Interviewer: The starting design is an 81-residue minibinder for the Toprim domain of recombination protein RecR from Brachyspira hyodysenteriae.

Target: NKICIVESYPDMLAIEKTEEYNGVYHILGGLISPLKGIGISDIRIKELIERVNNNSIEEIMIAFSASLEADTTASYIYKTLKDNNFNGRITRITYGIS

Starting design: MRPLLTLFEVLEEMAARSDQEAARQIAEARRIVREKGDLEEAGEILRRLRRSRKPRNRQAASLLLMEVGAEQRRQRRRRRQ

A model of the two together, with the target as the first chain:
């Protein structure tokens, strides 16, 4: 079982258009951002952890754009998953310039 | 408190890749929160970091200050109960 974490619905659609991914998605709903006032409790990280705990997930792919906010959010998710004893594979893809 | 401390750890590690002094400031603020619970003292360190000439340091400090403030508001709400 695989989960691909994306920031938003359009990001999910972009990955679907490649026809190379065959798993489920977790739409995070934002990135941690002081400019936008989006904190940890405002995005669906808690729900992600619950989903991972309640399912047999072998691989998590983090698919965010290249930005400091995305890097911070991805690193936070990685650390949180490891602290939650997730032992599967965690990978990250970074969208290029677009 | 756990989400806040996790964010401190993440940003310290990210800063250490390019700015050891910023990483030390973040680590000191984290230590104050973890060991003393003194959110105001930690905020003073973070406000100094927010004056950094480096945009990455300013943004890290702003993120931490935002979450420190959220924790302060949460603690005030609990005391009313």
């Amino acid at each position: 079982n695989k989960i691909c974490i994306v920031e938003s619905y359009p990001d999910m659609l972009a990955i679907e258009k490649t026809e190379e991914y065959n798993g489920v998605y977790h739409i995070l709903g934002g990135l941690i951002s002081p400019l936008k006032g989006i904190g940890i409790s405002d995005i669906r990280i808690k729900e992600l952890i619950e989903r991972v705990n309640n399912n047999s997930i072998e691989e998590i792919m983090i698919a965010f754009s290249a930005s400091l906010e995305a890097d911070t959010t991805a690193s936070y998710i990685y650390k949180t998953l490891k602290d939650n004893n997730f032992n599967g594979r965690i990978t990250r893809i970074t969208y290029g310039i677009s | 408190m756990r989400p806040l401390l996790t964010l401190f750890e993440v940003l310290e590690e990210m800063a250490a890749r390019s700015d050891q002094e910023a990483a030390r400031q973040i680590a000191e603020a984290r230590r104050i929160v973890r060991e003393k619970g003194d959110l105001e003292e930690a905020g003073e360190i973070l406000r100094r970091l927010r004056r950094s000439r480096k945009p990455r340091n300013r943004q890290a400090a702003s993120l931490l200050l935002m979450e420190v403030g959220a924790e302060q508001r949460r603690q005030r709400r609990r005391r009313r109960q």

How does it sit on the target?

Designer: The binder's first helix lays Thr6, Glu9, Val10 and Met14 along a target helix bearing Asp71, Thr72, Ser75, Tyr76 and Lys79. Its fourth helix, including Gln59, Ser62, Leu63 and Met66, covers the area around target Pro34 and Leu68. Both helices meet target Ile40. All the structures and outcomes here are computed predictions, not measurements.

Interviewer: What does changing the binder's methionine 14 to lysine do to affinity?

Designer: It is predicted to leave it about the same. Methionine rests against target Asp71 and Thr72, while lysine only grazes them and Ser75, forming no salt bridge with the aspartate. The starting design remains the running best.

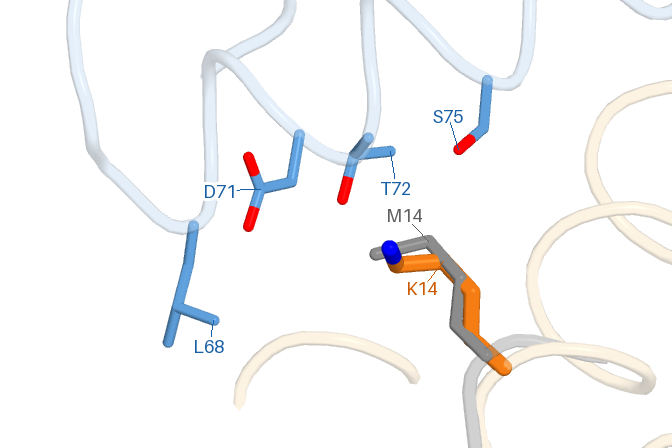
Methionine 14 to lysine, with the old side chain gray, the new one orange, and target Leu68, Asp71, Thr72 and Ser75 blue. The close-ups each come from a single predicted structure, whose polar contacts are dashed; the description keeps to bonds found in a majority of the models.

Interviewer: Does the threonine 6 to glutamate mutant lose or gain affinity?

Designer: It loses a great deal of predicted affinity. Threonine lies against target Tyr76 and Lys79, but with glutamate the binder cannot be placed reliably. Partly burying a charge may be costly, though there are no dependable contacts to confirm that.

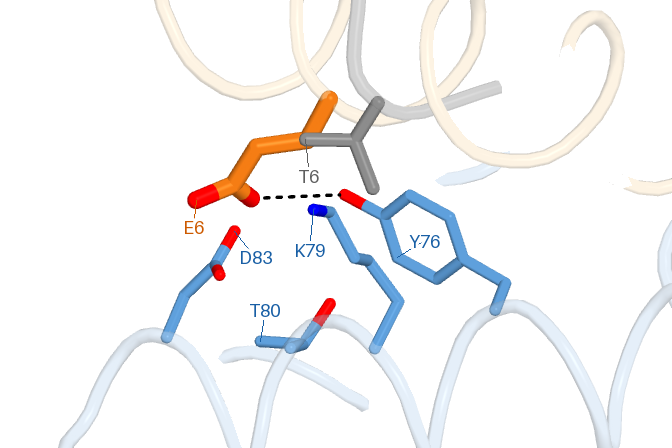
Threonine 6 to glutamate, beside target Tyr76, Lys79, Thr80 and Asp83.

Interviewer: What would you expect glutamate 67 to glutamine to do to binding strength?

Designer: I expect it to weaken binding. Both side chains touch target Ile40, but only glutamate hydrogen-bonds to its backbone. A charged carboxylate is a stronger acceptor than an amide, which may explain the loss.

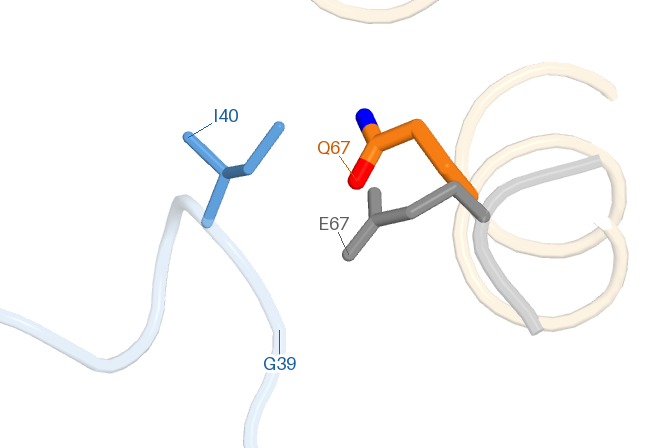
Glutamate 67 to glutamine, beside target Gly39 and Ile40.

Interviewer: What does threonine 6 to isoleucine do to affinity?

Designer: It raises predicted affinity, and this mutant becomes the running best. Isoleucine keeps target Tyr76 and Lys79 and reaches Asp83. Binder Val10 also gains target Tyr76, although binder Leu63 and Met66 lose target Ser33 and Ile38, respectively. Isoleucine is branched like threonine but larger and nonpolar, which probably suits the tyrosine ring and the lysine's hydrocarbon stem.

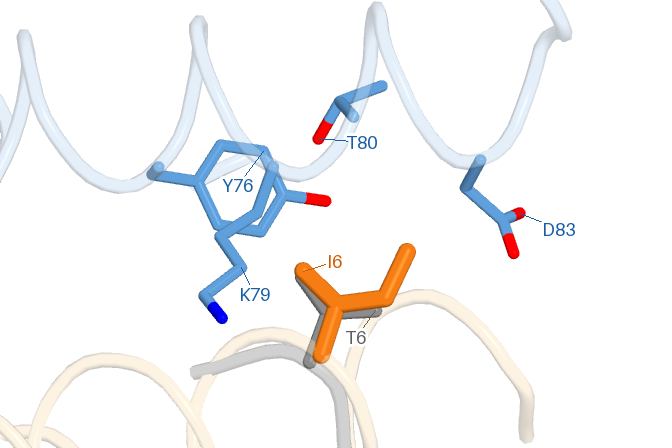
Threonine 6 to isoleucine, beside target Tyr76, Lys79, Thr80 and Asp83.

Interviewer: Does phenylalanine 8 to leucine lose or gain affinity relative to the running best?

Designer: Neither, by prediction, so phenylalanine stays. Although this position is in the first helix, neither residue holds a lasting contact with the target. Binder Gln59 picks up target Pro34, to no evident benefit.

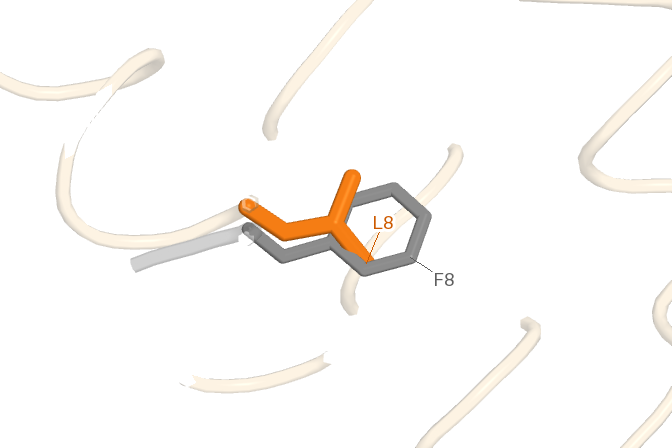
Phenylalanine 8 to leucine, with no target residue near enough to draw.

Interviewer: What would you expect from methionine 14 to glutamine together with serine 62 to threonine?

Designer: I expect stronger binding, and both changes join the running best. Gln14 trades methionine's packing against target Asp71 and Thr72 for a hydrogen bond to Thr72. In the fourth helix, Thr62 sits against target Pro34 as serine does, with an extra methyl group. Either change, or both, could be responsible.

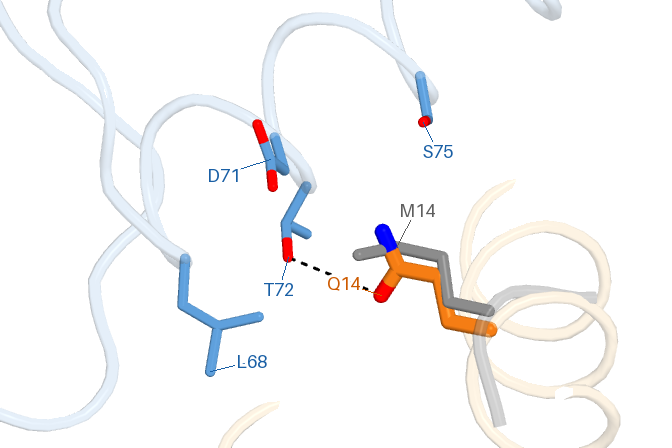
Methionine 14 to glutamine, beside target Leu68, Asp71, Thr72 and Ser75.

Interviewer: What do arginine 2 to glutamate and proline 3 to aspartate together do to affinity?

Designer: They are predicted to reduce it. Binder Arg2 forms a salt bridge with target Asp83, whereas glutamate finds no stable partner. Aspartate, like proline, only brushes target Ile40 and Tyr76. Losing the bridge and adding negative charge near Asp83 could both hurt, but the pair's effects cannot be separated.

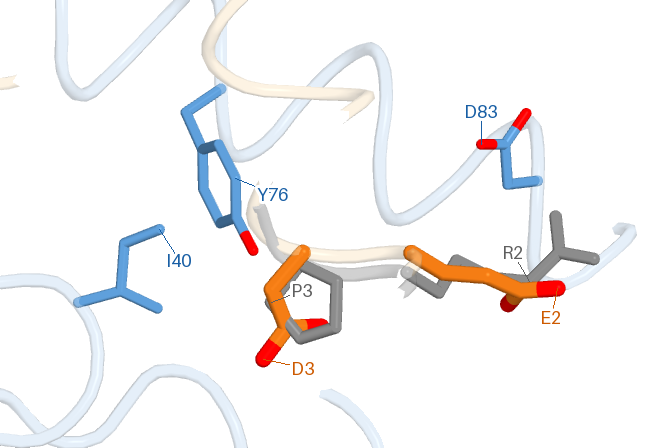
Arginine 2 to glutamate and proline 3 to aspartate, beside target Ile40, Tyr76 and Asp83.

Interviewer: Does the proline 3 to phenylalanine mutant lose or gain affinity?

Designer: It loses heavily in the prediction. Proline's light touch on target Ile40 and Tyr76 gives way to packing against Lys46 and Thr80 and a backbone hydrogen bond to Tyr76. Those contacts don't explain the loss, though the bulky ring may disturb how the helix sits.

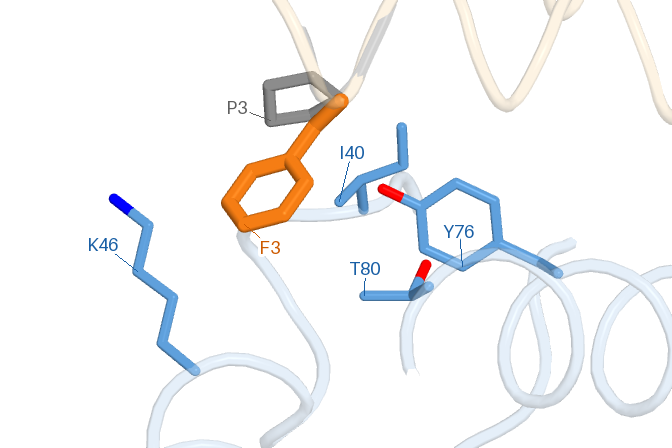
Proline 3 to phenylalanine, beside target Ile40, Lys46, Tyr76 and Thr80.

Interviewer: What would glutamine 14 to leucine do to binding strength, if anything?

Designer: Probably weaken it, according to the prediction. Leucine still touches target Thr72, but its side chain cannot make glutamine's hydrogen bond. Its shape differs too, so this mutant alone doesn't show that the bond matters.

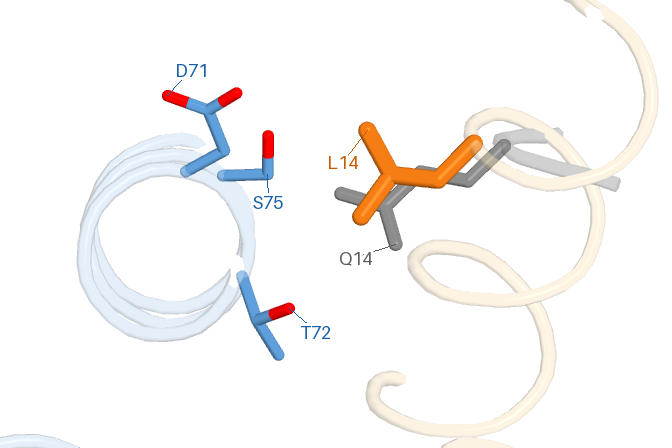
Glutamine 14 to leucine, beside target Asp71, Thr72 and Ser75.

Interviewer: What does glutamine 59 to tryptophan do to affinity?

Designer: It raises predicted affinity greatly, giving a new running best. From the fourth helix, glutamine only skims target Pro34, Leu35 and Leu68. Tryptophan settles against them and extends to Glu69 and Thr72, while binder Met66 gains contact with target Pro34. The broad ring seems to cover a largely nonpolar patch that glutamine leaves open.

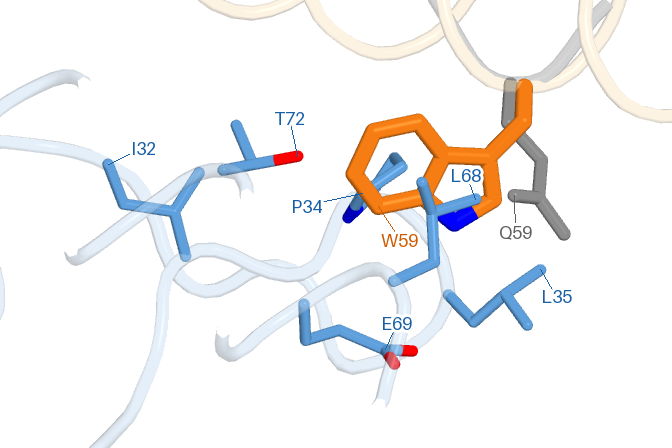
Glutamine 59 to tryptophan, beside target Pro34, Leu35, Leu68, Glu69 and Thr72.

Interviewer: Does proline 3 to glutamine lose or gain affinity against that running best?

Designer: Neither gain nor loss is predicted, so proline stays. Both residues rest on target Ile40, which suggests that this contact doesn't require proline's ring.

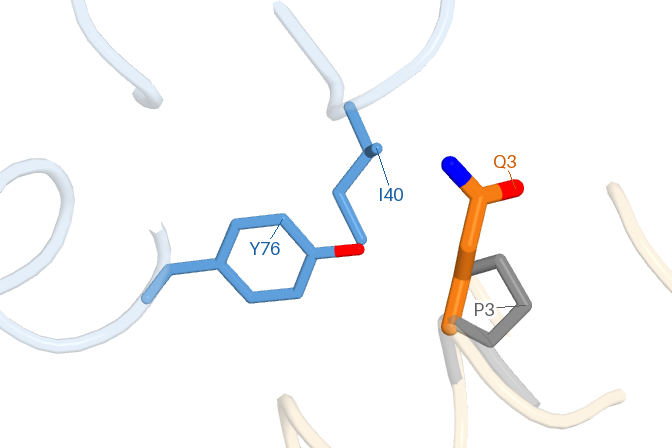
Proline 3 to glutamine, beside target Ile40 and Tyr76.

Interviewer: What would you expect tryptophan 59 to methionine to do to binding?

Designer: I expect it to weaken binding. Methionine keeps target Pro34, Leu68 and Glu69 but lets go of Leu35 and Thr72. A slender nonpolar chain apparently cannot span the patch as the flat ring does.

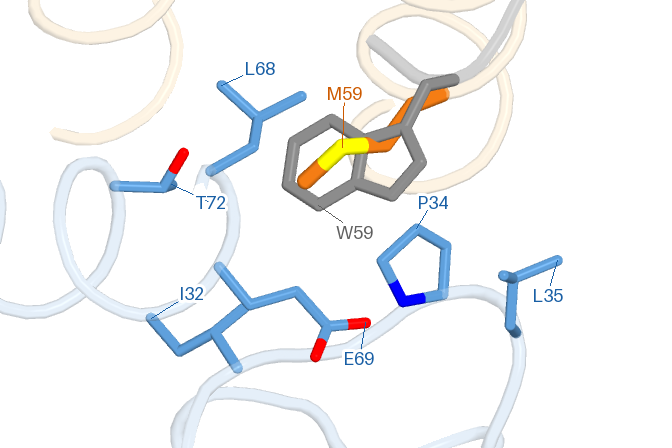
Tryptophan 59 to methionine, beside target Pro34, Leu35, Leu68, Glu69 and Thr72.

Interviewer: What does isoleucine 6 to histidine, paired with methionine 66 to phenylalanine, do to affinity?

Designer: The pair reduces predicted affinity sharply. His6 keeps isoleucine's contacts with target Tyr76, Lys79 and Asp83, and adds a hydrogen bond to Asp83. Binder Phe66 keeps target Gly37 but exchanges Pro34 for Gly39. Polarity at position 6 or rigid bulk at 66 might be the cause, but neither is tested alone.

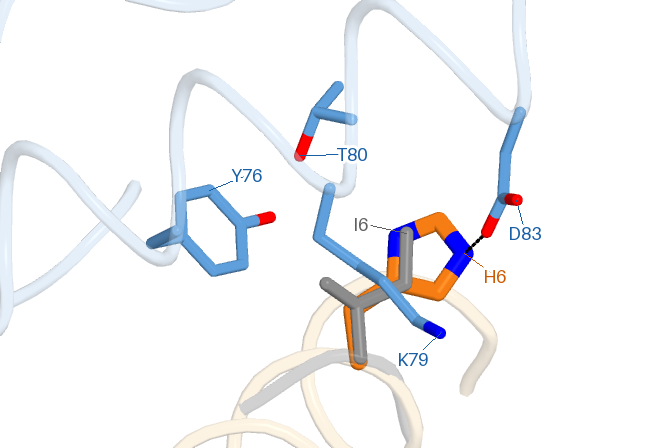
Isoleucine 6 to histidine, beside target Tyr76, Lys79, Thr80 and Asp83.

Interviewer: Does the mutant with glutamate 13 to threonine and leucine 63 to phenylalanine lose or gain affinity?

Designer: It suffers a large predicted loss. Binder Glu13 forms a salt bridge with target Lys79, which threonine hardly reaches. Binder Phe63 keeps leucine's contacts with target Ile32 and Pro34 and adds Thr72, but binder Thr62 comes off Pro34. The missing bridge, crowding by the ring, or both may be to blame.

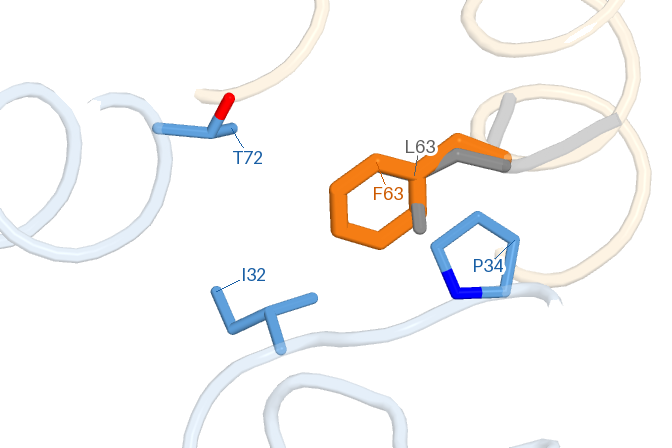
Leucine 63 to phenylalanine, beside target Ile32, Pro34 and Thr72.

Interviewer: What would glutamine 14 to histidine do to binding strength?

Designer: Probably nothing, going by the prediction. Histidine gives up the hydrogen bond to target Thr72, bonding to Ser75 and leaning on Asp71 instead. That looks like an even trade, and glutamine stays.

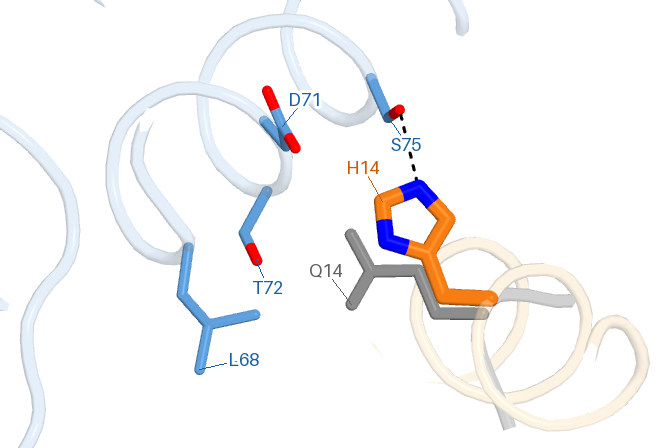
Glutamine 14 to histidine, beside target Leu68, Asp71, Thr72 and Ser75.

Interviewer: What does glutamine 14 to serine do to affinity?

Designer: It leaves predicted affinity about where it is. The short serine makes no persistent target contact, so glutamine's hydrogen bond to target Thr72 appears dispensable. The running best is unchanged.

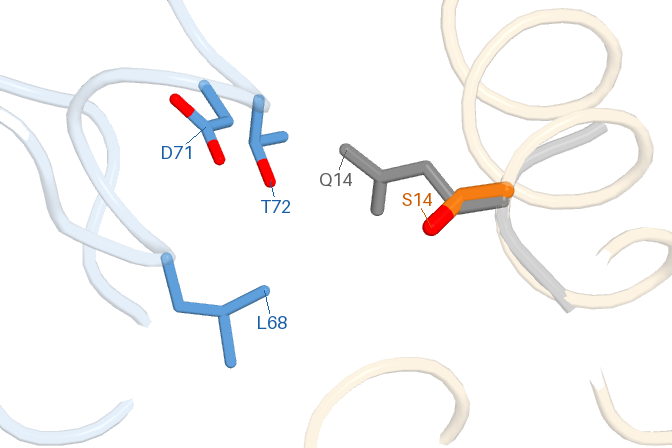
Glutamine 14 to serine, beside target Leu68, Asp71 and Thr72.

Interviewer: Does the glutamine 14 to phenylalanine mutant lose or gain affinity?

Designer: Neither, as modelled, so glutamine remains. The ring replaces the hydrogen bond with packing against target Asp71, Thr72 and Ser75. Since serine and phenylalanine are both tolerated, neither a lost bond nor nonpolar character accounts for leucine's poorer showing, which stays unexplained.

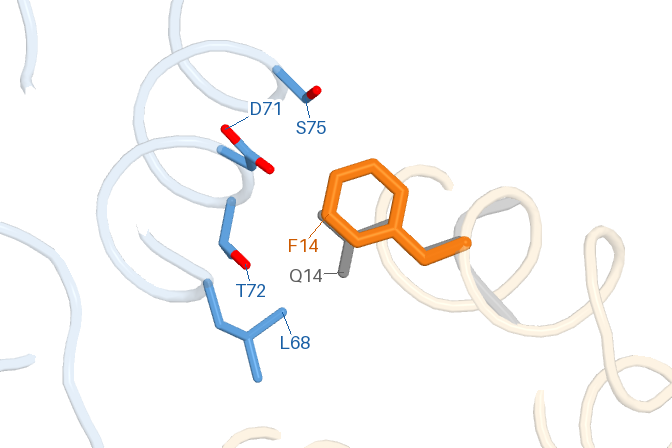
Glutamine 14 to phenylalanine, beside target Leu68, Asp71, Thr72 and Ser75.

Interviewer: Which design is best overall?

Designer: The one carrying threonine 6 to isoleucine, methionine 14 to glutamine, glutamine 59 to tryptophan and serine 62 to threonine. It is predicted to bind far better than the start, with a confidently modelled interface.

Final design: MRPLLILFEVLEEQAARSDQEAARQIAEARRIVREKGDLEEAGEILRRLRRSRKPRNRWAATLLLMEVGAEQRRQRRRRRQ

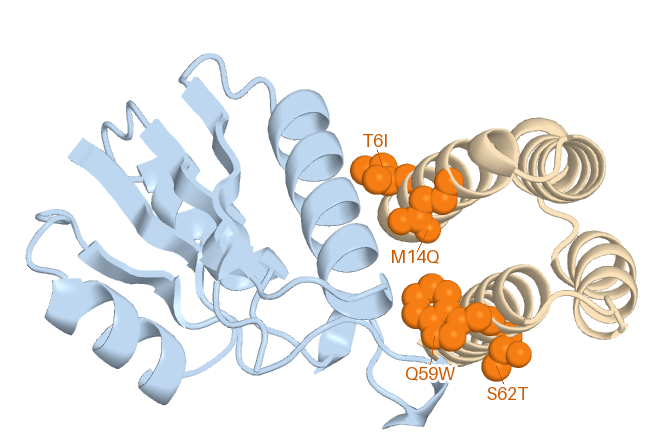
The final complex, with the target pale blue, the binder pale orange and side chains that differ from the start as orange spheres.

Interviewer: What does this target want from a binder?

Designer: The predictions favor a broad aromatic side chain at binder position 59, over target Pro34, Leu35 and Leu68, and a branched nonpolar one at 6, against target Tyr76 and Lys79. They also favor glutamate at 67, bonding to the backbone of target Ile40.

Less certainly, since the evidence comes from paired changes, they favor keeping the salt bridges from binder Arg2 to target Asp83 and from binder Glu13 to target Lys79, along with binder Thr62, Leu63 and Met66 around target Pro34. Binder position 14 accepts varied side chains, and position 3 takes proline or glutamine.

On the binder, the predictions argue against glutamate at 6, phenylalanine at 3, leucine at 14, methionine at 59 and glutamine at 67. They also disfavor acidic residues at 2 and 3 together, His6 with Phe66, and Thr13 with Phe63.